Interviewer: The site on this TrmH family tRNA/rRNA methyltransferase, from Planctomycetes bacterium Poly30, mixes nonpolar side chains with charged groups and exposed backbone. An antibody Fv has to cover the greasy parts while compensating the polar ones for the water it displaces.

The target sequence is: MNAFATILHGLKSPTNVGSIVRTHVAMGGGPLLMVGHERAWDFRKSSQAFSRKLETRCEITYVAEDAEFFDWCRAGHWSAVAIEIRPGAAPLHKMVWPDRVALVLGNERDGLSEQFLDACTALVRIPQFGPVASLNVAIAHGMATYELQRSRRSSLTPIAGKYPEPRQAPSEPRNER

The starting Fv is: VH: QVQLVQSGAEVKKPGSSVKVSCKASGGSSNNYAVSWVRQAPGQGLEWMGWIIPSLGETNYAQKFQGRVIITADESSNTAYMELNSLKSEDTAVYYCAKSEVVLSPRTGGYVIILIDIWGQGTMVTVSS VL: DIVLTQTPLSLPVSLGDQASISCRSSQSVEYNKGNTFLHWYLQKPGQSPKLLIYKVSNRYSGVPDRFSGSGSGTDFTLKISRVEAEDLGVYFCSQGFKATPPTFGAGTKLELK

Predicted structure:
Amino acid sequence: MNAFATILHGLKSPTNVGSIVRTHVAMGGGPLLMVGHERAWDFRKSSQAFSRKLETRCEITYVAEDAEFFDWCRAGHWSAVAIEIRPGAAPLHKMVWPDRVALVLGNERDGLSEQFLDACTALVRIPQFGPVASLNVAIAHGMATYELQRSRRSSLTPIAGKYPEPRQAPSEPRNER
Amino acid sequence: QVQLVQSGAEVKKPGSSVKVSCKASGGSSNNYAVSWVRQAPGQGLEWMGWIIPSLGETNYAQKFQGRVIITADESSNTAYMELNSLKSEDTAVYYCAKSEVVLSPRTGGYVIILIDIWGQGTMVTVSS
Amino acid sequence: DIVLTQTPLSLPVSLGDQASISCRSSQSVEYNKGNTFLHWYLQKPGQSPKLLIYKVSNRYSGVPDRFSGSGSGTDFTLKISRVEAEDLGVYFCSQGFKATPPTFGAGTKLELK
């Protein structure tokens, strides 16, 4: 399948975790892995306002150590691609994606270690065009997953939305009224 | 799954050129590189170059630099390899192959991380 | 360029034998701590190469578990635990290392005695 995995590495913010889970599910994500967690994430505390309980719609795995994450990647044939602001990272709009992508998001404050990044298959960055140096991690995840699925759009069938046929917008008066 | 279908066999005279096509079908994306690899009769595999159609980027093996031109037409999902100034030593089967590439953060160059799907091959015979 | 040296070049076997093929590189082909892009292909007579093992030890989809790969640094091995008739052909190793050109081993012909 053309699904992708989302990897939350050391994330602490319930809002970010909840938002990322919602986006992951909405974009047709497959597995979701939380690295640096020995126990399951308690979505009931603040995360569910943002996830809309969609954590129940994806497979979530928890591992304590980086080595367990990379073992998981090998077992599942995943290519780890980290979102990082680094000079050598491919810009998102020019990214050439491996077939099975595990998209890694680092902690908002500390990012990802050099040792971790040196074990990843590739790095991607989202270029900044304004005066702000960084993006919220949930927003970065949203941009990256959209671009990934856009590059694969003809191999995927979009789900019908909440409004499967747009109603004809009133650009002129209609007699129905 | 992508399938790569190549143009038919060709017989060429020394000094001429050949252009082999490679059409991708059954897939929906051109977000990968297309490599060209040749195999002389009874010999091993020799990488010639690649193109990333979405970026227009190419890379050629030094041995073929100046003689090979690799192009792509995104609208038809077709890549092409043109080899000029043919010699009898260029008699070989020419393969196109789907390649996964990533940009190396340490070197700034693209690395082929996998070649997974191969075309059926195109025999090019160079003889007088 | 990185040279891949395969041994043996010809490997006569009987069906059911264990087979072992070596690929040795002229320098380390480790891309980074987590990735070594060394792969194995089988080319049957009259056919294009088919991927068997990628990144040293990972079986490609549909490849039987009698195939295994191992190794690190400069030394890599493909093993077949019990050779079947469909396994006959030429085996190639390949590497993609940093921005250097990809290269292939010369091949090992697995054939019946």

How do they meet?

Designer: All structures and outcomes here are predictions, untested by experiment. Numbering is sequential along each chain; binder residues carry VH or VL, and the rest are the target's. CDR-H3 lies across A90, P98, A122 and L123, with salt bridges to D99 and D118. CDR-H1 and CDR-H2 meet the loop around V96, while CDR-L1 hydrogen-bonds to the backbone from D118 to C120. Each variant is compared with the template, meaning the best design so far.

Interviewer: Can you tell me whether VH V102→M damages the interface?

Designer: Yes, predicted binding suffers badly. The valine, in CDR-H3, rests against P98 and A122, and with methionine the Fv has no reliable placement. A longer, more flexible side chain may not fit where a compact one does. Valine stays.

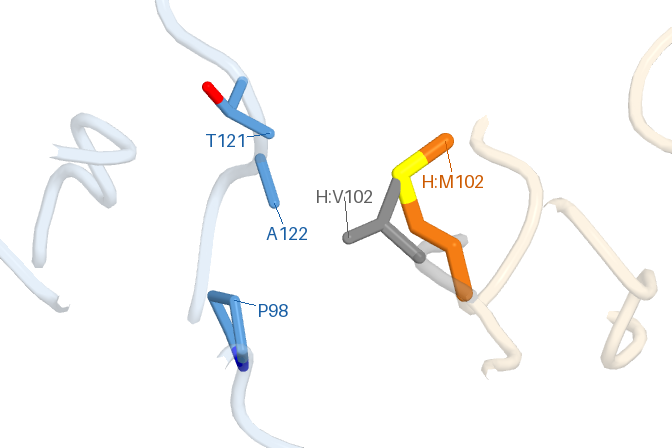
VH V102→M near target P98, T121 and A122, with the old side chain gray, the new one orange and target residues blue. Each close-up shows one of several predicted models, with close polar atoms joined by dashes; only those that persist from model to model count as bonds in the text.

Interviewer: Could VL N35→E give the binder a tighter hold?

Designer: Yes, a tighter hold is predicted. This CDR-L1 asparagine hydrogen-bonds to the A119 backbone, whereas glutamate lies against T121 and hydrogen-bonds to it, probably helped by its extra reach. Nearby, VL N32 trades its bond to the D118 backbone for one to A119. Although VH V101 and VH I113 lose some packing, this variant becomes the template.

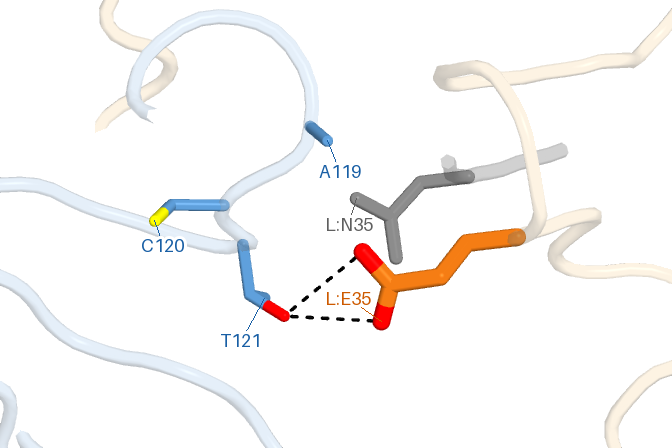
VL N35→E beside target A119, C120 and T121.

Interviewer: What does VH G27→K + VL Y31→R do to affinity?

Designer: It sharply lowers predicted affinity. In the template, the VH G27 backbone in CDR-H1 hydrogen-bonds to S155, while VL Y31 in CDR-L1 leans on T121 and bonds to its backbone. The variant yields no trustworthy complex. Losing glycine's flexibility, losing the aromatic ring or adding positive charge could each be responsible.

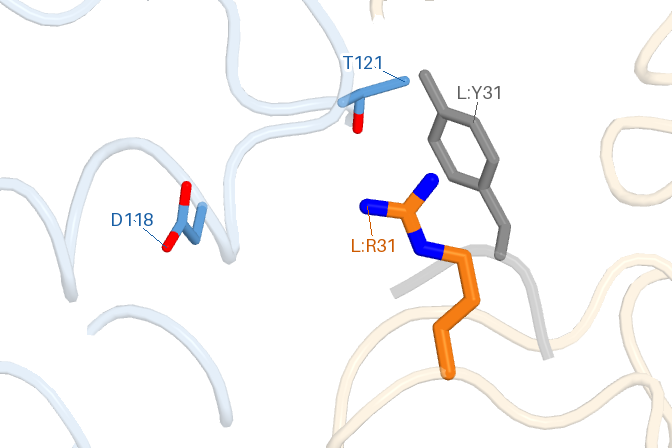
VL Y31→R near target D118 and T121, with the variant laid onto the earlier design's pose.

Interviewer: Does VH L103→R + VH Y110→K harm the interface?

Designer: Yes, binding is expected to suffer greatly. Both sit in CDR-H3. Leucine's contact with A90 gives way to arginine against G88, and lysine finds no lasting partner where tyrosine grazes K94. The salt bridge from VH K98 to D99 also goes, despite new packing elsewhere in the loop. A charged group may suit the nonpolar A90 poorly, but the two changes cannot be separated here.

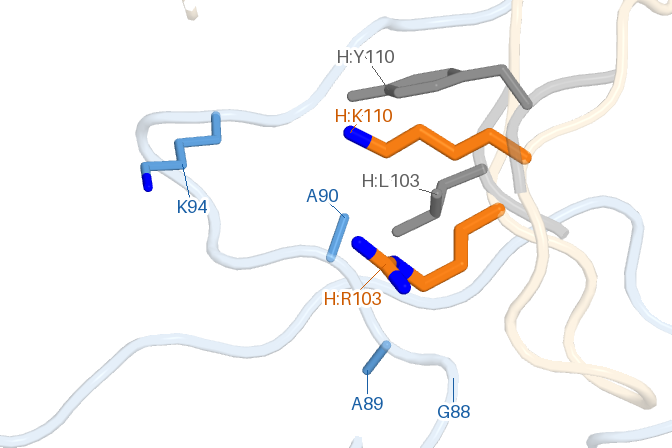
VH L103→R + VH Y110→K with target G88, A89, A90 and K94.

Interviewer: Might VH I52→W tighten the hold?

Designer: No, the modelled hold is much looser. Isoleucine in CDR-H2 touches V96. Tryptophan keeps that contact and adds a hydrogen bond to the K94 backbone, but the Fv shifts. CDR-H2 gains contacts while CDR-H1 gives some up: VH N31 leaves W97 and VH S29 leaves R152. Making room for the large ring seems to cost more than it brings.

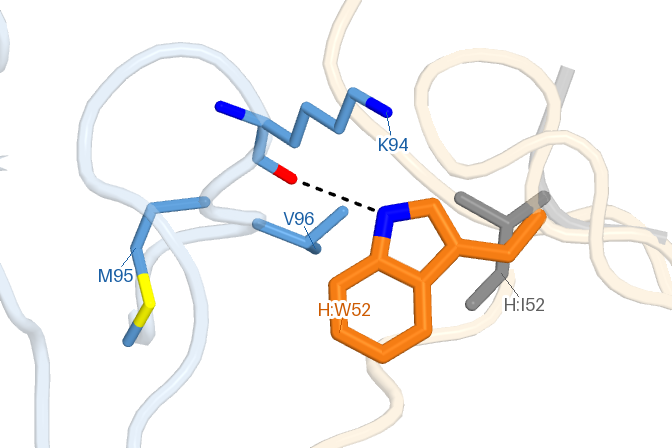
VH I52→W near target K94, M95 and V96, with the old binder laid onto the new pose.

Interviewer: How does VL E35→D affect affinity?

Designer: It lowers the computed affinity. Aspartate keeps the charge and the hydrogen bond to T121 but no longer nestles against that residue. As it is one methylene shorter, this suggests that length matters here, and glutamate is kept.

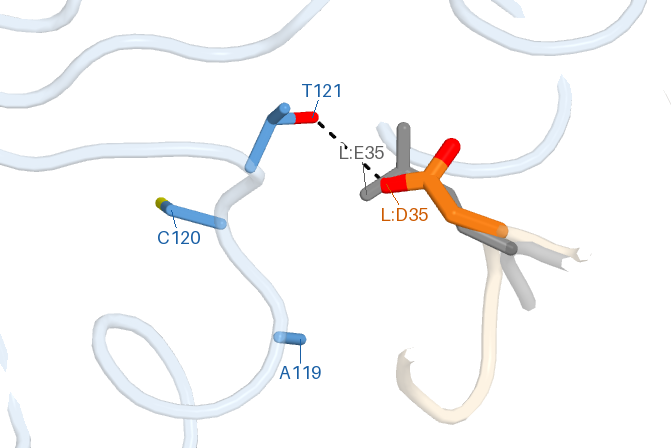
VL E35→D beside target A119, C120 and T121.

Interviewer: Would VH L103→A + VL Y31→I damage the interface?

Designer: Yes, predicted binding falls steeply, and no dependable arrangement emerges. The changes remove both the leucine that meets A90 and the tyrosine that engages T121. Isoleucine has neither a ring nor a hydroxyl, and alanine has little reach, so either could contribute.

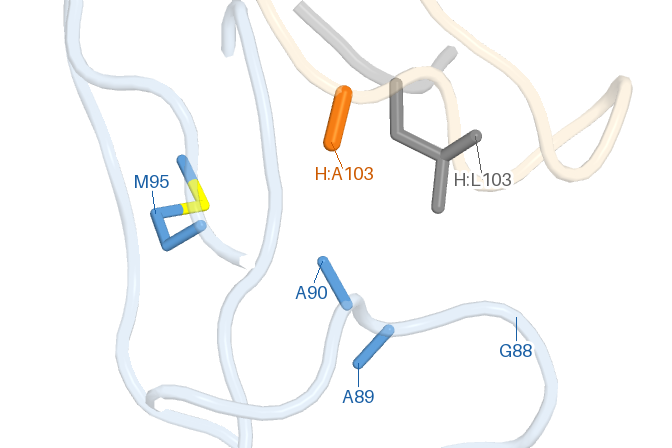
VH L103→A with target G88, A89, A90 and M95.

Interviewer: Could VH N31→V strengthen the hold?

Designer: No, the predicted hold stays similar. This CDR-H1 asparagine touches V96, W97 and S151 and bonds to the W97 backbone. Valine keeps none of that, and VH S28 loses its bond to S154. However, VH Y32 takes up contact with V96, W97 and S151, which may compensate. The template keeps asparagine.

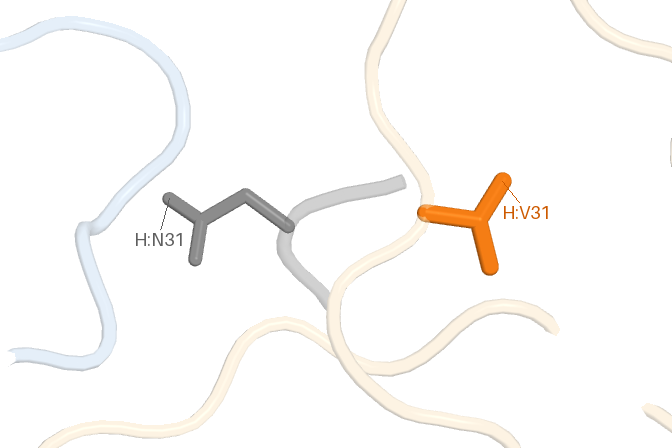
VH N31→V, with the old binder laid onto the new pose and no target residue close enough to draw.

Interviewer: What happens to affinity with VH N30→L + VH E100→D?

Designer: It is predicted to drop. VH N30 only brushes S151, and leucine there makes no consistent contact. In CDR-H3, VH E100 lies against P98 and D99 and bonds to the D99 backbone. Aspartate loses these interactions yet remains near D99's negative charge. Keeping the repulsion without the benefits is a plausible cause, though the leucine may share the blame.

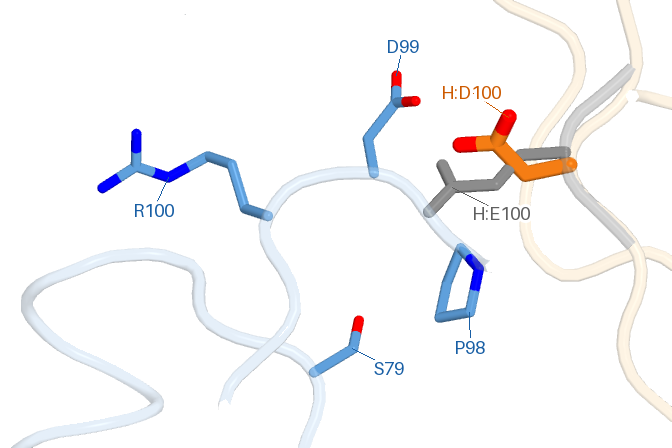
VH E100→D among target S79, P98, D99 and R100.

Interviewer: Can you say whether VH L103→A alone hurts the interface?

Designer: Yes, modelled binding suffers severely. Alanine only skims A90 and A122, where leucine sits properly against A90. New contacts from VH V101, VH Y110 and VH I113 do not make up for it. This change is thus damaging even with VL Y31 intact, and it suggests a need for nonpolar bulk, which also fits the variant carrying arginine here.

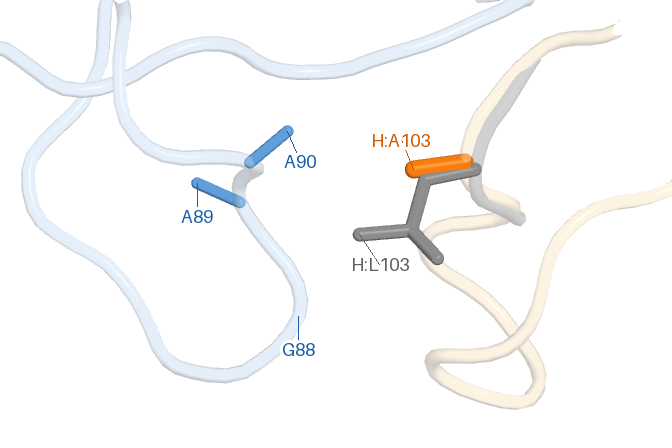
VH L103→A beside target G88, A89 and A90.

Interviewer: Does VL N32→D give a firmer hold?

Designer: No, a far looser one is predicted, with no convincing position for the Fv. This CDR-L1 asparagine touches A119 and hydrogen-bonds to the backbone of A119 and C120. Its amide can donate hydrogen bonds to carbonyl oxygens, which a charged aspartate cannot. That may explain why so similar a shape fares so poorly.

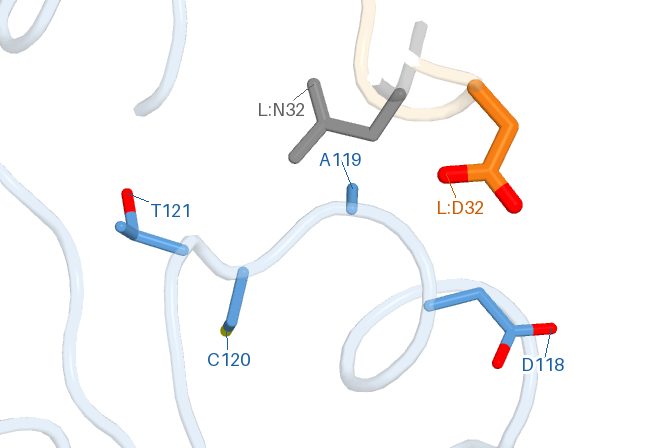
VL N32→D near target D118, A119, C120 and T121.

Interviewer: What does VH K98→L do to affinity?

Designer: Nothing meaningful; predicted affinity holds steady. The lysine at the base of CDR-H3 forms a salt bridge with D99, while leucine has no regular target partner. Elsewhere, VH N31 gains a bond to S151 and VH S29 loses R152. The bridge may be worth little overall, since pairing charges means partly stripping them of water. With no gain, lysine stays.

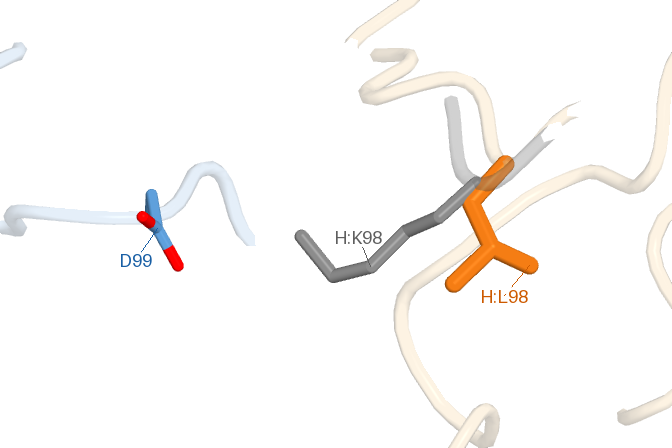
VH K98→L with target D99.

Interviewer: Is VH S29→I + VH G108→E damaging to the interface?

Designer: No, binding is expected to hold. The CDR-H1 serine touches R152 and isoleucine does not, while neither glycine nor glutamate at the CDR-H3 position steadily engages the target. VH N31 also loses its contacts with V96 and W97. The contacts do not explain why these losses are tolerated. Neither change is carried forward.

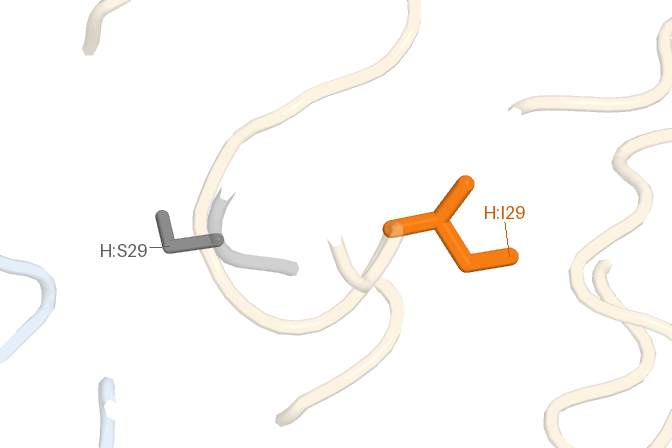
VH S29→I, with the old binder laid onto the new pose and no target residue near enough to show.

Interviewer: Could VH V101→I + VL G34→Y tighten the hold?

Designer: Yes, the computed hold is tighter. In CDR-H3, valine lightly touches V96, and isoleucine lightly touches V96 and W97. In CDR-L1, glycine hardly reaches R74, whereas tyrosine settles against F70 and A119. Covering that nonpolar patch with a ring is an appealing explanation, but neither change appears alone, so the credit belongs to the pair. Both enter the template.

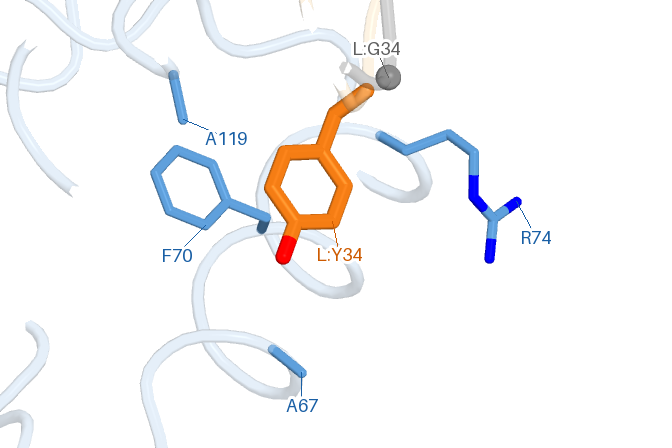
VL G34→Y among target A67, F70, R74 and A119.

Interviewer: What does VH P105→W mean for affinity?

Designer: Very little; modelled affinity is about the same. The CDR-H3 proline rests on A122 and L123. Tryptophan spreads over R86, G88, L117, D118 and L123 and bonds to the L117 backbone, and VH N30 gains a backbone bond to S151. Losing proline's rigidity and its A122 contact may offset the broader coverage. Proline remains.

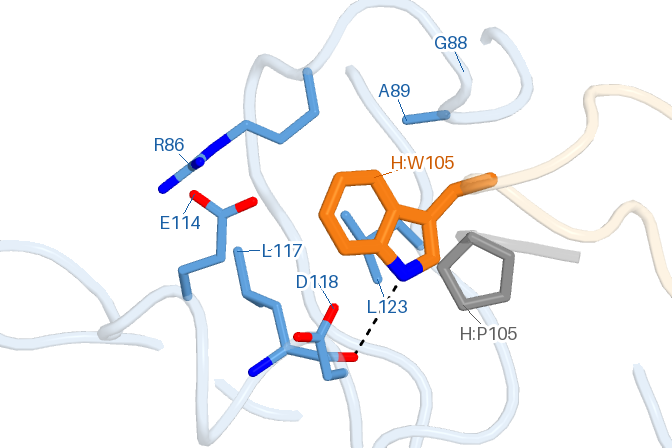
VH P105→W with target R86, G88, L117, D118 and L123.

Interviewer: Which design comes out best overall?

Designer: The one carrying VH V101→I + VL G34→Y + VL N35→E. It is predicted to bind far better than the starting Fv, and its interface is modelled with confidence.

Its sequence is: VH: QVQLVQSGAEVKKPGSSVKVSCKASGGSSNNYAVSWVRQAPGQGLEWMGWIIPSLGETNYAQKFQGRVIITADESSNTAYMELNSLKSEDTAVYYCAKSEIVLSPRTGGYVIILIDIWGQGTMVTVSS VL: DIVLTQTPLSLPVSLGDQASISCRSSQSVEYNKYETFLHWYLQKPGQSPKLLIYKVSNRYSGVPDRFSGSGSGTDFTLKISRVEAEDLGVYFCSQGFKATPPTFGAGTKLELK

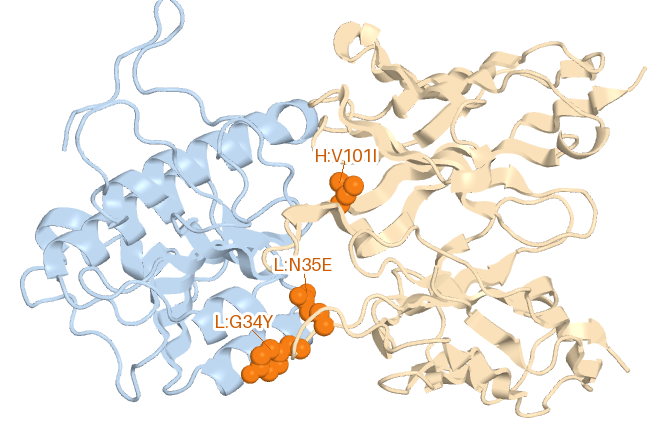
The whole final complex, with the target pale blue, the binder pale orange and side chains that differ from the start as orange spheres.

Interviewer: So what does this target want from a binder?

Designer: The predictions favor well-sized nonpolar side chains in CDR-H3: compact VH V102 against P98 and A122, and the larger VH L103 against A90. Along A119 to T121, they favor an amide at VL N32 and the reach of VL E35. Evidence from paired changes also supports aromatic VL Y31 at T121, VH E100 beside P98 and D99, and VL Y34 over F70 together with VH I101.

They argue against lengthening VH V102, shrinking VH L103, putting a bulky ring at VH I52, or placing aspartate at VL N32 or VL E35. VH S29, VH N31, VH K98, VH P105 and VH G108 tolerate the changes seen here without gaining from them. Overall, the predictions favor preserving the close fit of CDR-H3 and matching CDR-L1 to the target's backbone and T121 over simply adding contacts.